# Tuning a minibinder against a plant prolyl isomerase

The target was peptidyl-prolyl cis-trans isomerase from Mesangiospermae.

Target sequence: MSSSAAVGQVRASHILIKHQGSRRPASWKDPEGRIIKNTTRESAVSQLTVIREDIISGKSKFEDVASRISDCSSAKRGGDLGPFGRGQMQKPFEEATFALKVGEVSDIVDTDSGVHIIKRIA

Starting minibinder: MSIEEVRRKIRENERLLRRLKRIQSILYEIFDMLKEMKKKASGGERERLKEMMRDVNYMLDAVEEDIDITSNYLKYLRKQLREMLSQ

Here is the predicted structure of the unmutated complex.
């Protein structure tokens, strides 16, 4: 995917941590959901908060952490979701992403999928 | 977008959603087959089957995400169409 986005689109990467309340409490790294189904939302938020601080401080690269940790299939692409417009993502994710400056990492975003941090690429 | 363009996008995304659900069903069948094969395998073949199961789960994650995106977009487009037709 190109790093540029068309008018009305953004491009972003994200890290998703699923928890027991997630719409599908399983993922590529936890196919039967043994860990996810025993992870509270609060624990997922706490874990992601530490991850966010490590990324912002330069201790970790967003893309490397996404590849290891994210419960989304975009983990294989360093978290990169490619470009998207309005109407395509869950509303909290969409709103948070469109509010970011290019290069900025969001606060923790809560969706039906789980909890995320988002890095706007374009 | 015109009304005509919105209606076209709705039809296209309805077709896509049906295909994605068919792919998902097939992937679940493959996963179950690999799981049964793994129960009977040992050594290197068992490890190879574990890798294949991981790959199928990547595909299942991606398909479910695409189903979600497509479903949300259909809701958005249908809302847009209703608003356009009410004017």
């Amino acid at each position: 995917m190109s790093s540029s986005a068309a008018v009305g689109q953004v491009r972003a990467s994200h890290i998703l941590i699923k928890h027991q309340g997630s719409r599908r409490p399983a993922s590529w790294k936890d196919p039967e959901g043994r860990i996810i189904k025993n992870t509270t939302r609060e624990s997922a938020v706490s874990q992601l908060t530490v991850i966010r601080e490590d990324i912002i401080s330069g201790k970790s690269k967003f893309e490397d952490v996404a590849s290891r940790i994210s419960d989304c299939s975009s983990a294989k692409r360093g978290g990169d979701l490619g470009p998207f417009g309005r109407g395509q993502m869950q509303k909290p994710f969409e709103e948070a992403t469109f509010a970011l400056k290019v290069g900025e990492v969001s606060d923790i975003v809560d969706t039906d999928s789980g909890v995320h941090i988002i890095k706007r690429i374009a | 977008m015109s009304i005509e363009e919105v209606r076209r996008k709705i039809r296209e995304n309805e077709r896509l959603l049906r295909r994605l659900k068919r792919i998902q069903s097939i992937l679940y069948e493959i996963f179950d087959m690999l799981k049964e094969m793994k129960k009977k395998a040992s050594g290197g073949e068992r490890e190879r089957l574990k890798e294949m199961m991981r790959d199928v789960n990547y595909m299942l994650d991606a398909v479910e995400e695409d189903i979600d995106i497509t479903s949300n977009y259909l809701k958005y487009l249908r809302k847009q169409l209703r608003e356009m037709l009410s004017q």

Nothing here was measured in an experiment: all structures and effects on binding are computed predictions.

## Along the binder's second helix

The first step, A62H, replaced an alanine on the binder's second helix that only grazed the target's Ser73. Predicted binding was about the same, and the starting design remained the current lead. The variant could not be placed reliably on the target, so any contacts of the larger ring were unknown.

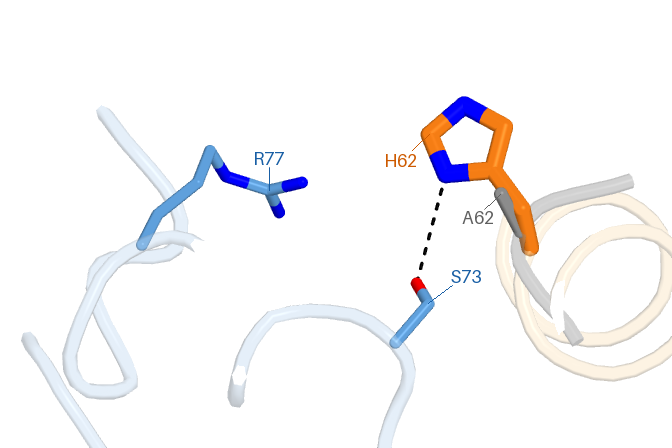
A62H beside target Ser73 and Arg77, with the old side chain in gray, the new one in orange and target residues in blue. These views use one predicted model apiece and draw its polar contacts as dashes; a bond that most other predictions lack is treated as absent in the text.

Farther along the helix, I69L changed an isoleucine that rested against the target's Met89. The mutation was expected neither to help nor to hurt, and was not kept. Leucine leaned on target Gln88 instead, suggesting that these similar nonpolar side chains traded one packing contact for another.

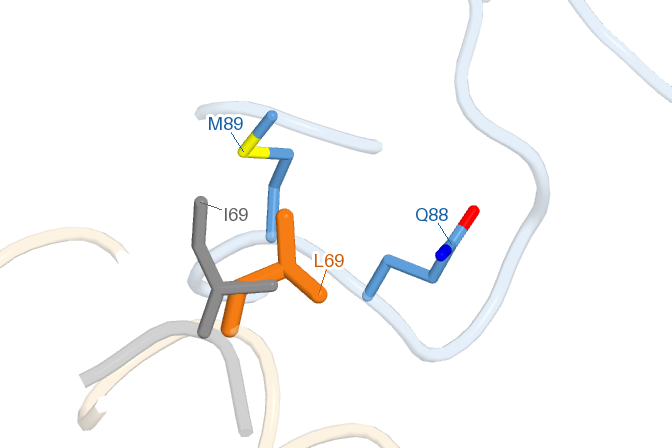
I69L with target Gln88 and Met89.

The next step combined K35Q/E65S/Y73H. The binder's Lys35, on the first helix, scarcely reached target Glu32. Its Glu65 touched target Cys72 and hydrogen-bonded to the side chain and backbone of Ser73, while its Tyr73 shared a backbone hydrogen bond with target Gly87.

By the model, this variant was about as likely to bind as the current lead, which stayed in place. Gln35 hydrogen-bonded to target Glu32, Ser65 made no lasting contact, and binder Asn72 gained a hydrogen bond to the backbone of target Met89. His73 preserved the bond to Gly87, which uses no side-chain atoms. Gains and losses may have cancelled.

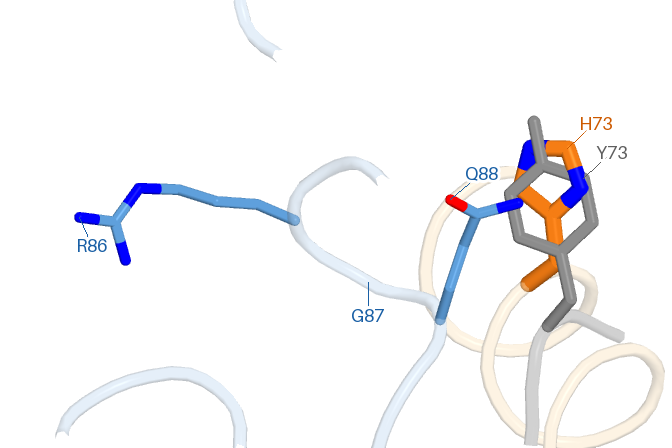
Y73H with target Arg86, Gly87 and Gln88.

Y58H put a smaller, more polar ring where the binder's tyrosine lay against target Trp28 and Lys76. It was expected to hurt and was dropped. No dependable pose emerged, but histidine may have covered less of the tryptophan ring and the lysine's nonpolar stem.

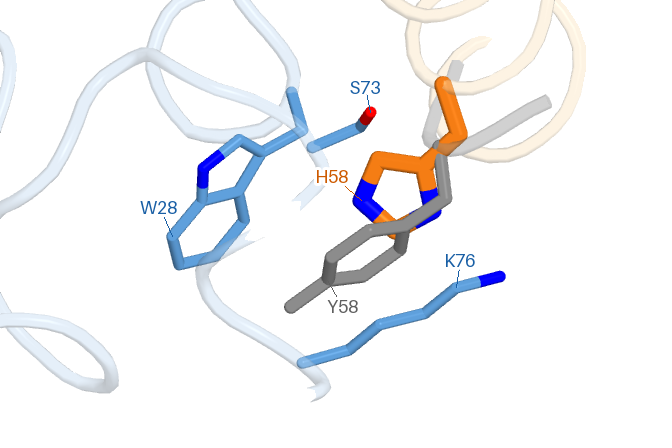
Y58H with target Trp28, Ser73 and Lys76.

D61K/E64K/N72H altered three positions on the second helix. Asp61 and Glu64 both formed salt bridges with target Arg24, and Asp61 also touched target Ser27, Trp28 and Ser73 and hydrogen-bonded to the Trp28 backbone. Asn72 only skimmed the target loop from Gly87 to Gln90.

The model made this variant less likely to bind, and it was set aside. Its placement was uncertain. Two lysines facing an arginine would plausibly turn attraction into repulsion, although no single mutation could be blamed.

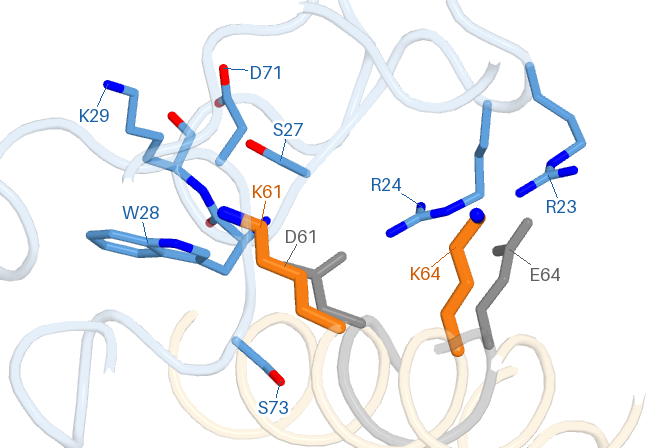
D61K/E64K laid onto the earlier design's pose, with target residues including Arg23, Arg24, Trp28 and Ser73.

Y73N removed the aromatic ring from the binder residue whose backbone bonded to target Gly87. The prediction hardly moved, so tyrosine stayed. The new contacts could not be established, but the result fit a position that contributed mainly through its backbone.

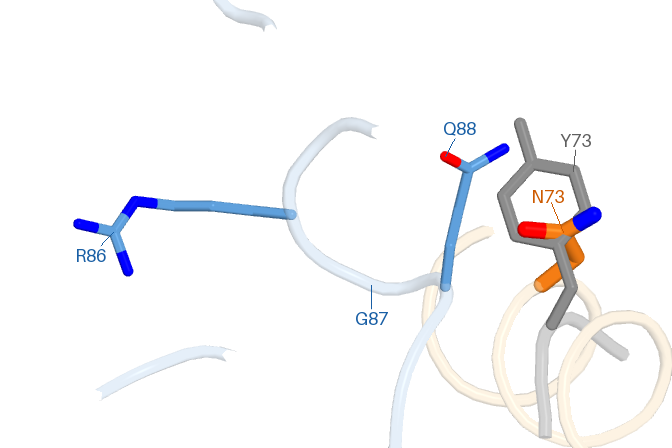
Y73N with target Arg86, Gly87 and Gln88.

## Around the target's Ser73

E65R reversed the charge of the binder glutamate that touched target Cys72 and hydrogen-bonded to Ser73. This mutation was expected to help greatly, and the variant became the current lead.

Arg65 kept a hydrogen bond to target Ser73 and reached Leu81, despite lying near the positive charge of target Arg77. Binder Asp61 lost its contact with target Ser27 and its bond to the Trp28 backbone. Arginine's long stem offers nonpolar surface, so reaching the leucine may have outweighed these costs.

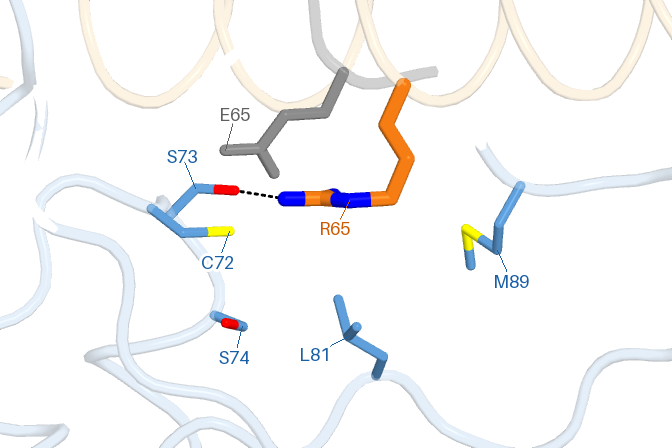
E65R with target Cys72, Ser73, Ser74, Leu81 and Met89.

In this lead, binder Asp61 sat against target Cys72 and Ser73, hydrogen-bonding to the serine's side chain and backbone. D61M substituted a flexible, nonpolar residue. The variant was far less likely to bind, by the model, and was discarded. It had no reliable pose, though methionine's inability to replace the carboxylate's hydrogen bonds was a likely cause.

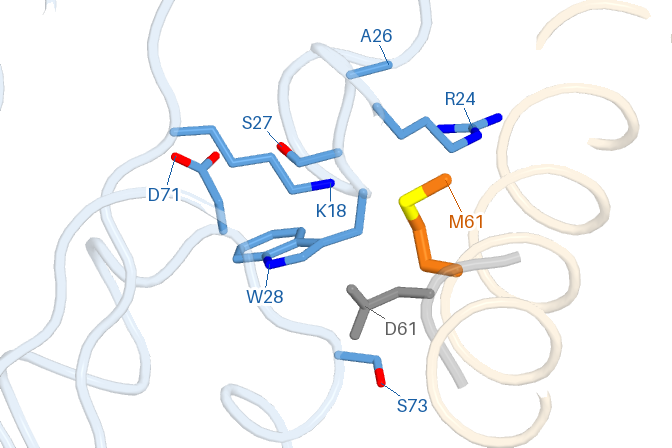
D61M with target residues including Arg24, Trp28, Asp71 and Ser73.

D61Y exchanged the same aspartate, with its bonds to target Ser73, for an aromatic residue. This was expected to hurt, and Asp61 was retained.

Tyr61 lay against target Ala26, Ser27 and Trp28. Binder Tyr58 gained a hydrogen bond to the target's Ser73 backbone, binder Asp68 a salt bridge to Arg24, and binder Tyr73 a contact with Gln88. On the binder's first helix, however, Tyr28 left target Arg24, and Phe31 left target Pro31 and Glu32. The new contacts apparently did not repay the loss of that packing and of the aspartate's bonds.

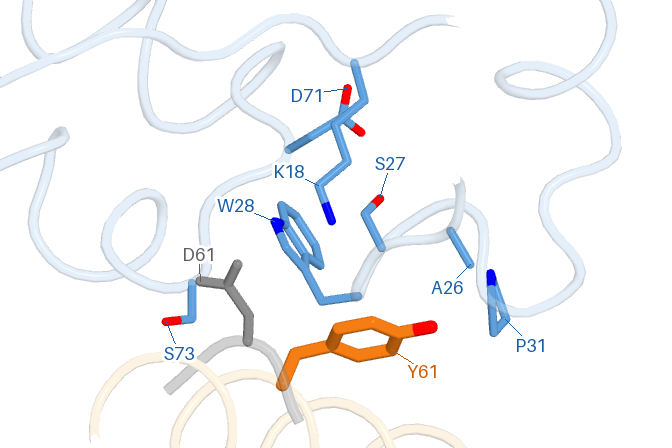
D61Y with target residues including Ala26, Ser27, Trp28, Pro31 and Ser73.

## The target loop from Arg23 to Glu32

Binder Glu64 touched target Arg23 and formed salt bridges with both Arg23 and Arg24. E64R gave this position a positive charge. The model judged binding much less likely, and the current lead was unchanged. The variant's position was unresolved, but repulsion among three neighboring arginines offered a simple explanation.

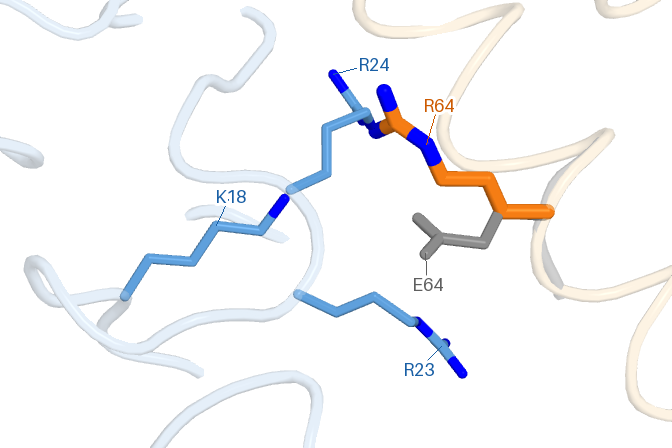
E64R laid onto the earlier design's pose, with target Lys18, Arg23 and Arg24.

E64Q replaced that salt-bridging glutamate with a neutral amide of similar size. It was expected to hurt and was not adopted. Gln64 held no steady contact. Binder Tyr28, Phe31 and Arg65 lost interactions with target Arg24, Glu32 and Ser73, respectively, while binder Asp61 regained its bond to the Trp28 backbone and binder Tyr76 met target Gly87. Since neutralizing position 64 was unfavorable and reversing it more so, the negative charge itself probably mattered.

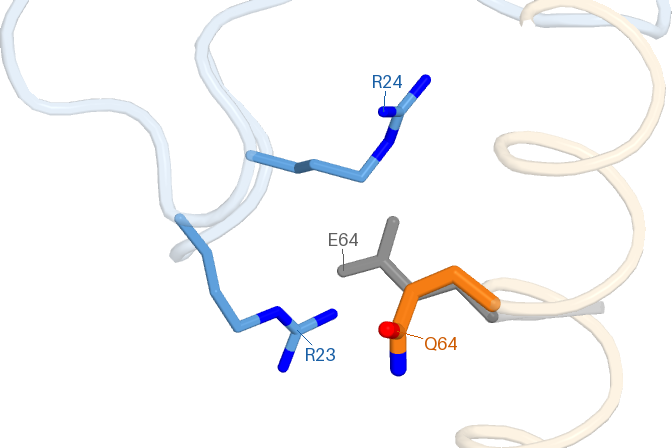
E64Q with target Arg23 and Arg24.

R54L changed an arginine on the binder's second helix that lay against target Trp28. The expected harm was large, so arginine stayed. No trustworthy pose showed why. The shorter, branched leucine may have been a poor substitute for a long, charged side chain, even beside an aromatic ring.

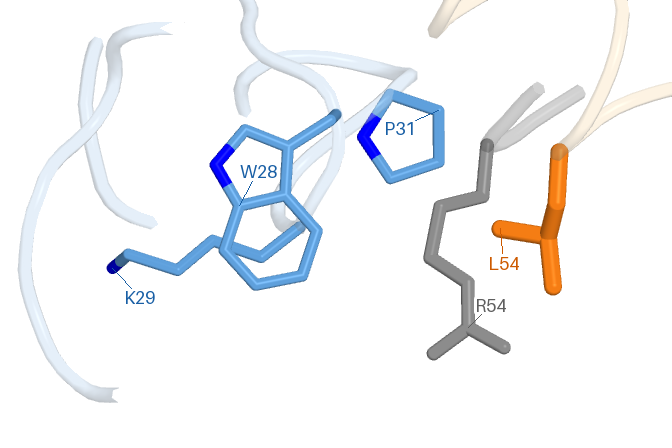
R54L with target Trp28, Lys29 and Pro31.

D61Q returned to the binder aspartate that touched target Cys72 and hydrogen-bonded to Ser73. By the model, glutamine made binding far less likely, and it was rejected. Its contacts could not be assigned. With methionine, tyrosine and now a polar amide all disfavored, the site seemed to need aspartate's charge, its short reach, or both.

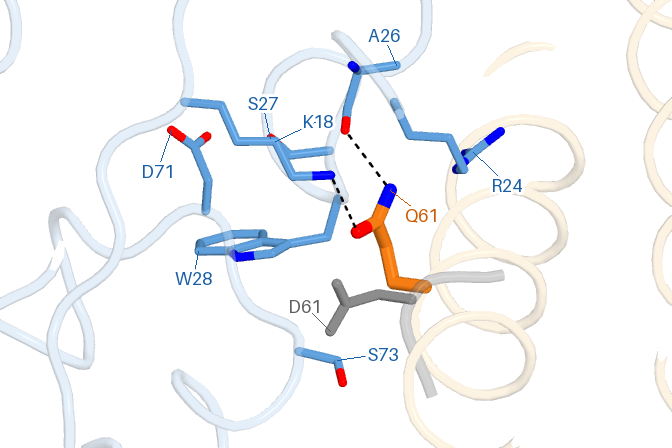
D61Q with target residues including Arg24, Ser27, Trp28 and Ser73.

N57A trimmed a binder asparagine that touched target Ser27 and Pro31, hydrogen-bonded to the Pro31 backbone, and bonded to target Arg24 through its own backbone and side chain. The mutation was expected to help, and it joined E65R in the current lead.

Ala57 kept only the packing against Pro31. Binder Asp61 recovered its contact with target Ser27 and its bond to the Trp28 backbone, and binder Glu64 gained a salt bridge to target Lys18. Meanwhile, binder Arg54 lost its packing on Trp28, and Arg65 its bond to target Ser73. The small methyl group may have let the two acids settle more favorably, which would explain how giving up hydrogen bonds could pay.

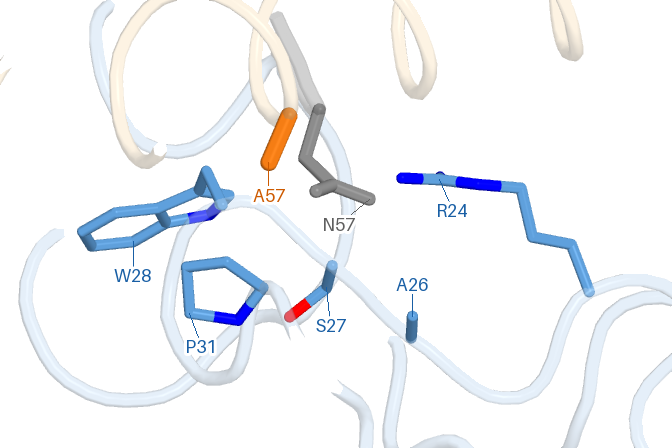
N57A with target Arg24, Ala26, Ser27, Trp28 and Pro31.

## The target's Leu81 and Met89

Binder Arg65 now only brushed target Cys72, and R65Y put an aromatic ring in its place. The resulting design was more likely to bind, by the model, and became the current lead. Tyr65 nestled against target Leu81 and Met89. A broad, uncharged ring probably suited this nonpolar patch better than a flexible, charged chain.

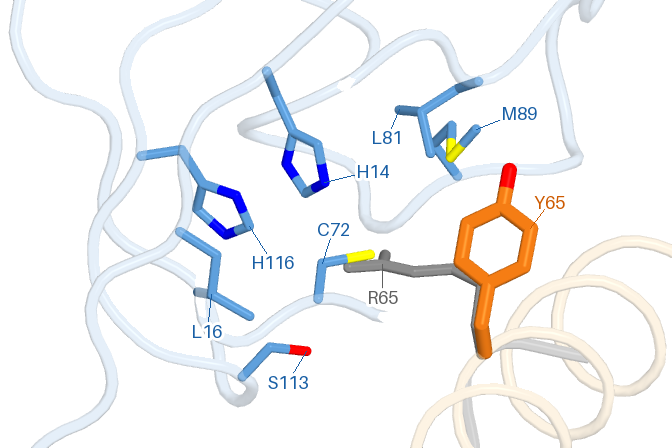
R65Y with target residues including Leu16, Cys72, Leu81 and Met89.

Y65Q swapped the ring resting on target Leu81 and Met89 for a polar amide. This step was expected to hurt, and tyrosine was kept. Gln65 made only glancing contact with target Cys72, Ser73 and Leu81, supporting the idea that the position rewarded coverage of the nonpolar patch.

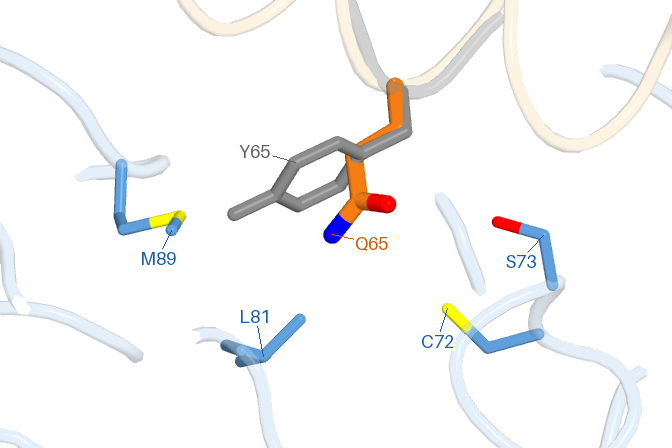
Y65Q with target Cys72, Ser73, Leu81 and Met89.

## The rim of the interface

R54N shortened a binder arginine that by now scarcely reached target Trp28 and Pro31. Binding became less likely in the model, so the current lead stood. Asn54 touched the same residues just as lightly, while binder Leu60 lost contact with target Arg24. The contacts at position 54 did not explain the result.

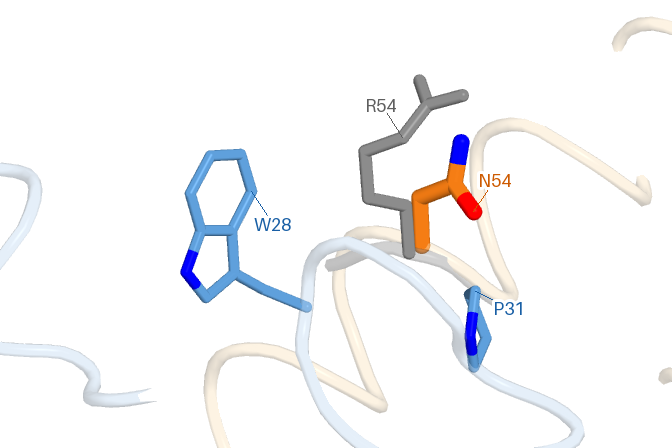
R54N with target Trp28 and Pro31.

Y28D/T70A/L74I changed both helices. The binder's Tyr28, on the first, grazed target Arg24, while Thr70 and Leu74, on the second, had no persistent target contact. Together the mutations were expected to help, and all were carried forward.

None of the new residues made steady contact with the target, and binder Leu60 again lost its contact with Arg24, so the contacts left the gain unexplained. Longer-range attraction between Asp28 and the target's arginines was possible, as was a change in helix stability, but no mutation was tested alone.

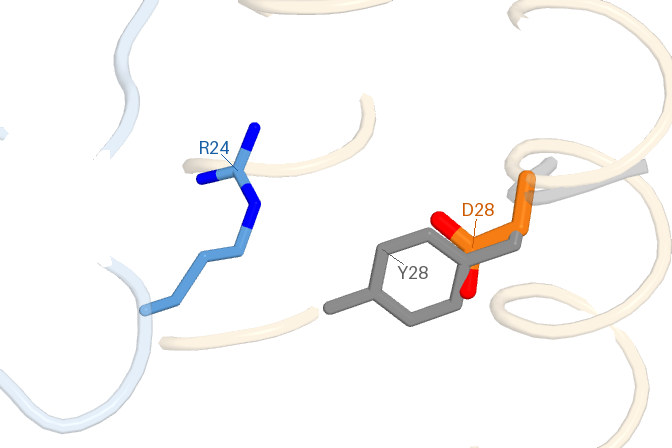
Y28D with target Arg24.

## The whole interface

The best design overall differed from the start by Y28D/N57A/E65Y/T70A/L74I. By the model, it was far more likely to bind than the starting design, and its interface was predicted with confidence.

Final sequence: MSIEEVRRKIRENERLLRRLKRIQSILDEIFDMLKEMKKKASGGERERLKEMMRDVAYMLDAVEYDIDIASNYIKYLRKQLREMLSQ

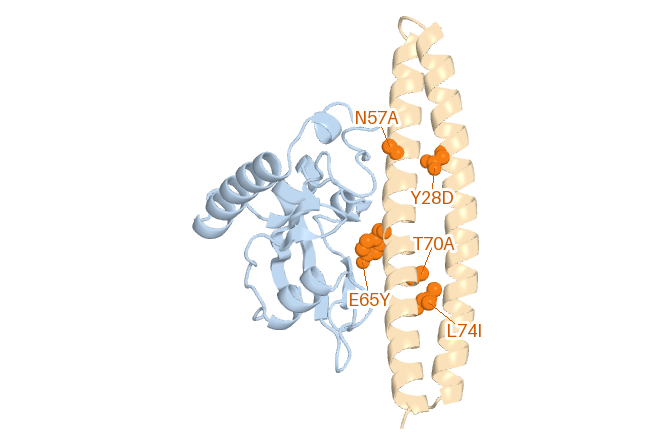
The final complex, with the target in pale blue, the binder in pale orange and side chains that differ from the start as orange spheres.

The predictions favored a binder helix that presented acids to the target's basic residues. In the final design, binder Asp61 paired with target Arg24 and bonded to the Trp28 backbone, while binder Glu64 bridged to target Lys18 and Arg24. Binder Asp68, which was never varied, paired with target Arg23 and hydrogen-bonded to Gln90.

Around these acids, the predictions favored aromatic packing: binder Tyr58 against target Trp28, Ser73 and Lys76, and binder Tyr65 over target Leu81 and Met89. They also preferred a small alanine at 57 beside target Pro31 and, for unclear reasons, arginine at 54. On one flank, binder Phe31, Lys35, Lys38 and Met53 gathered around target Glu32. On the other, binder Ile69, Asn72, Tyr73 and Tyr76 lined the target loop from Gly87 to Met89, where positions 69 and 73 tolerated the substitutions tried.

The changes to avoid, by these predictions, were neutral or positive residues at binder positions 61 and 64, histidine at 58, glutamine in place of the ring at 65, and leucine or asparagine at 54.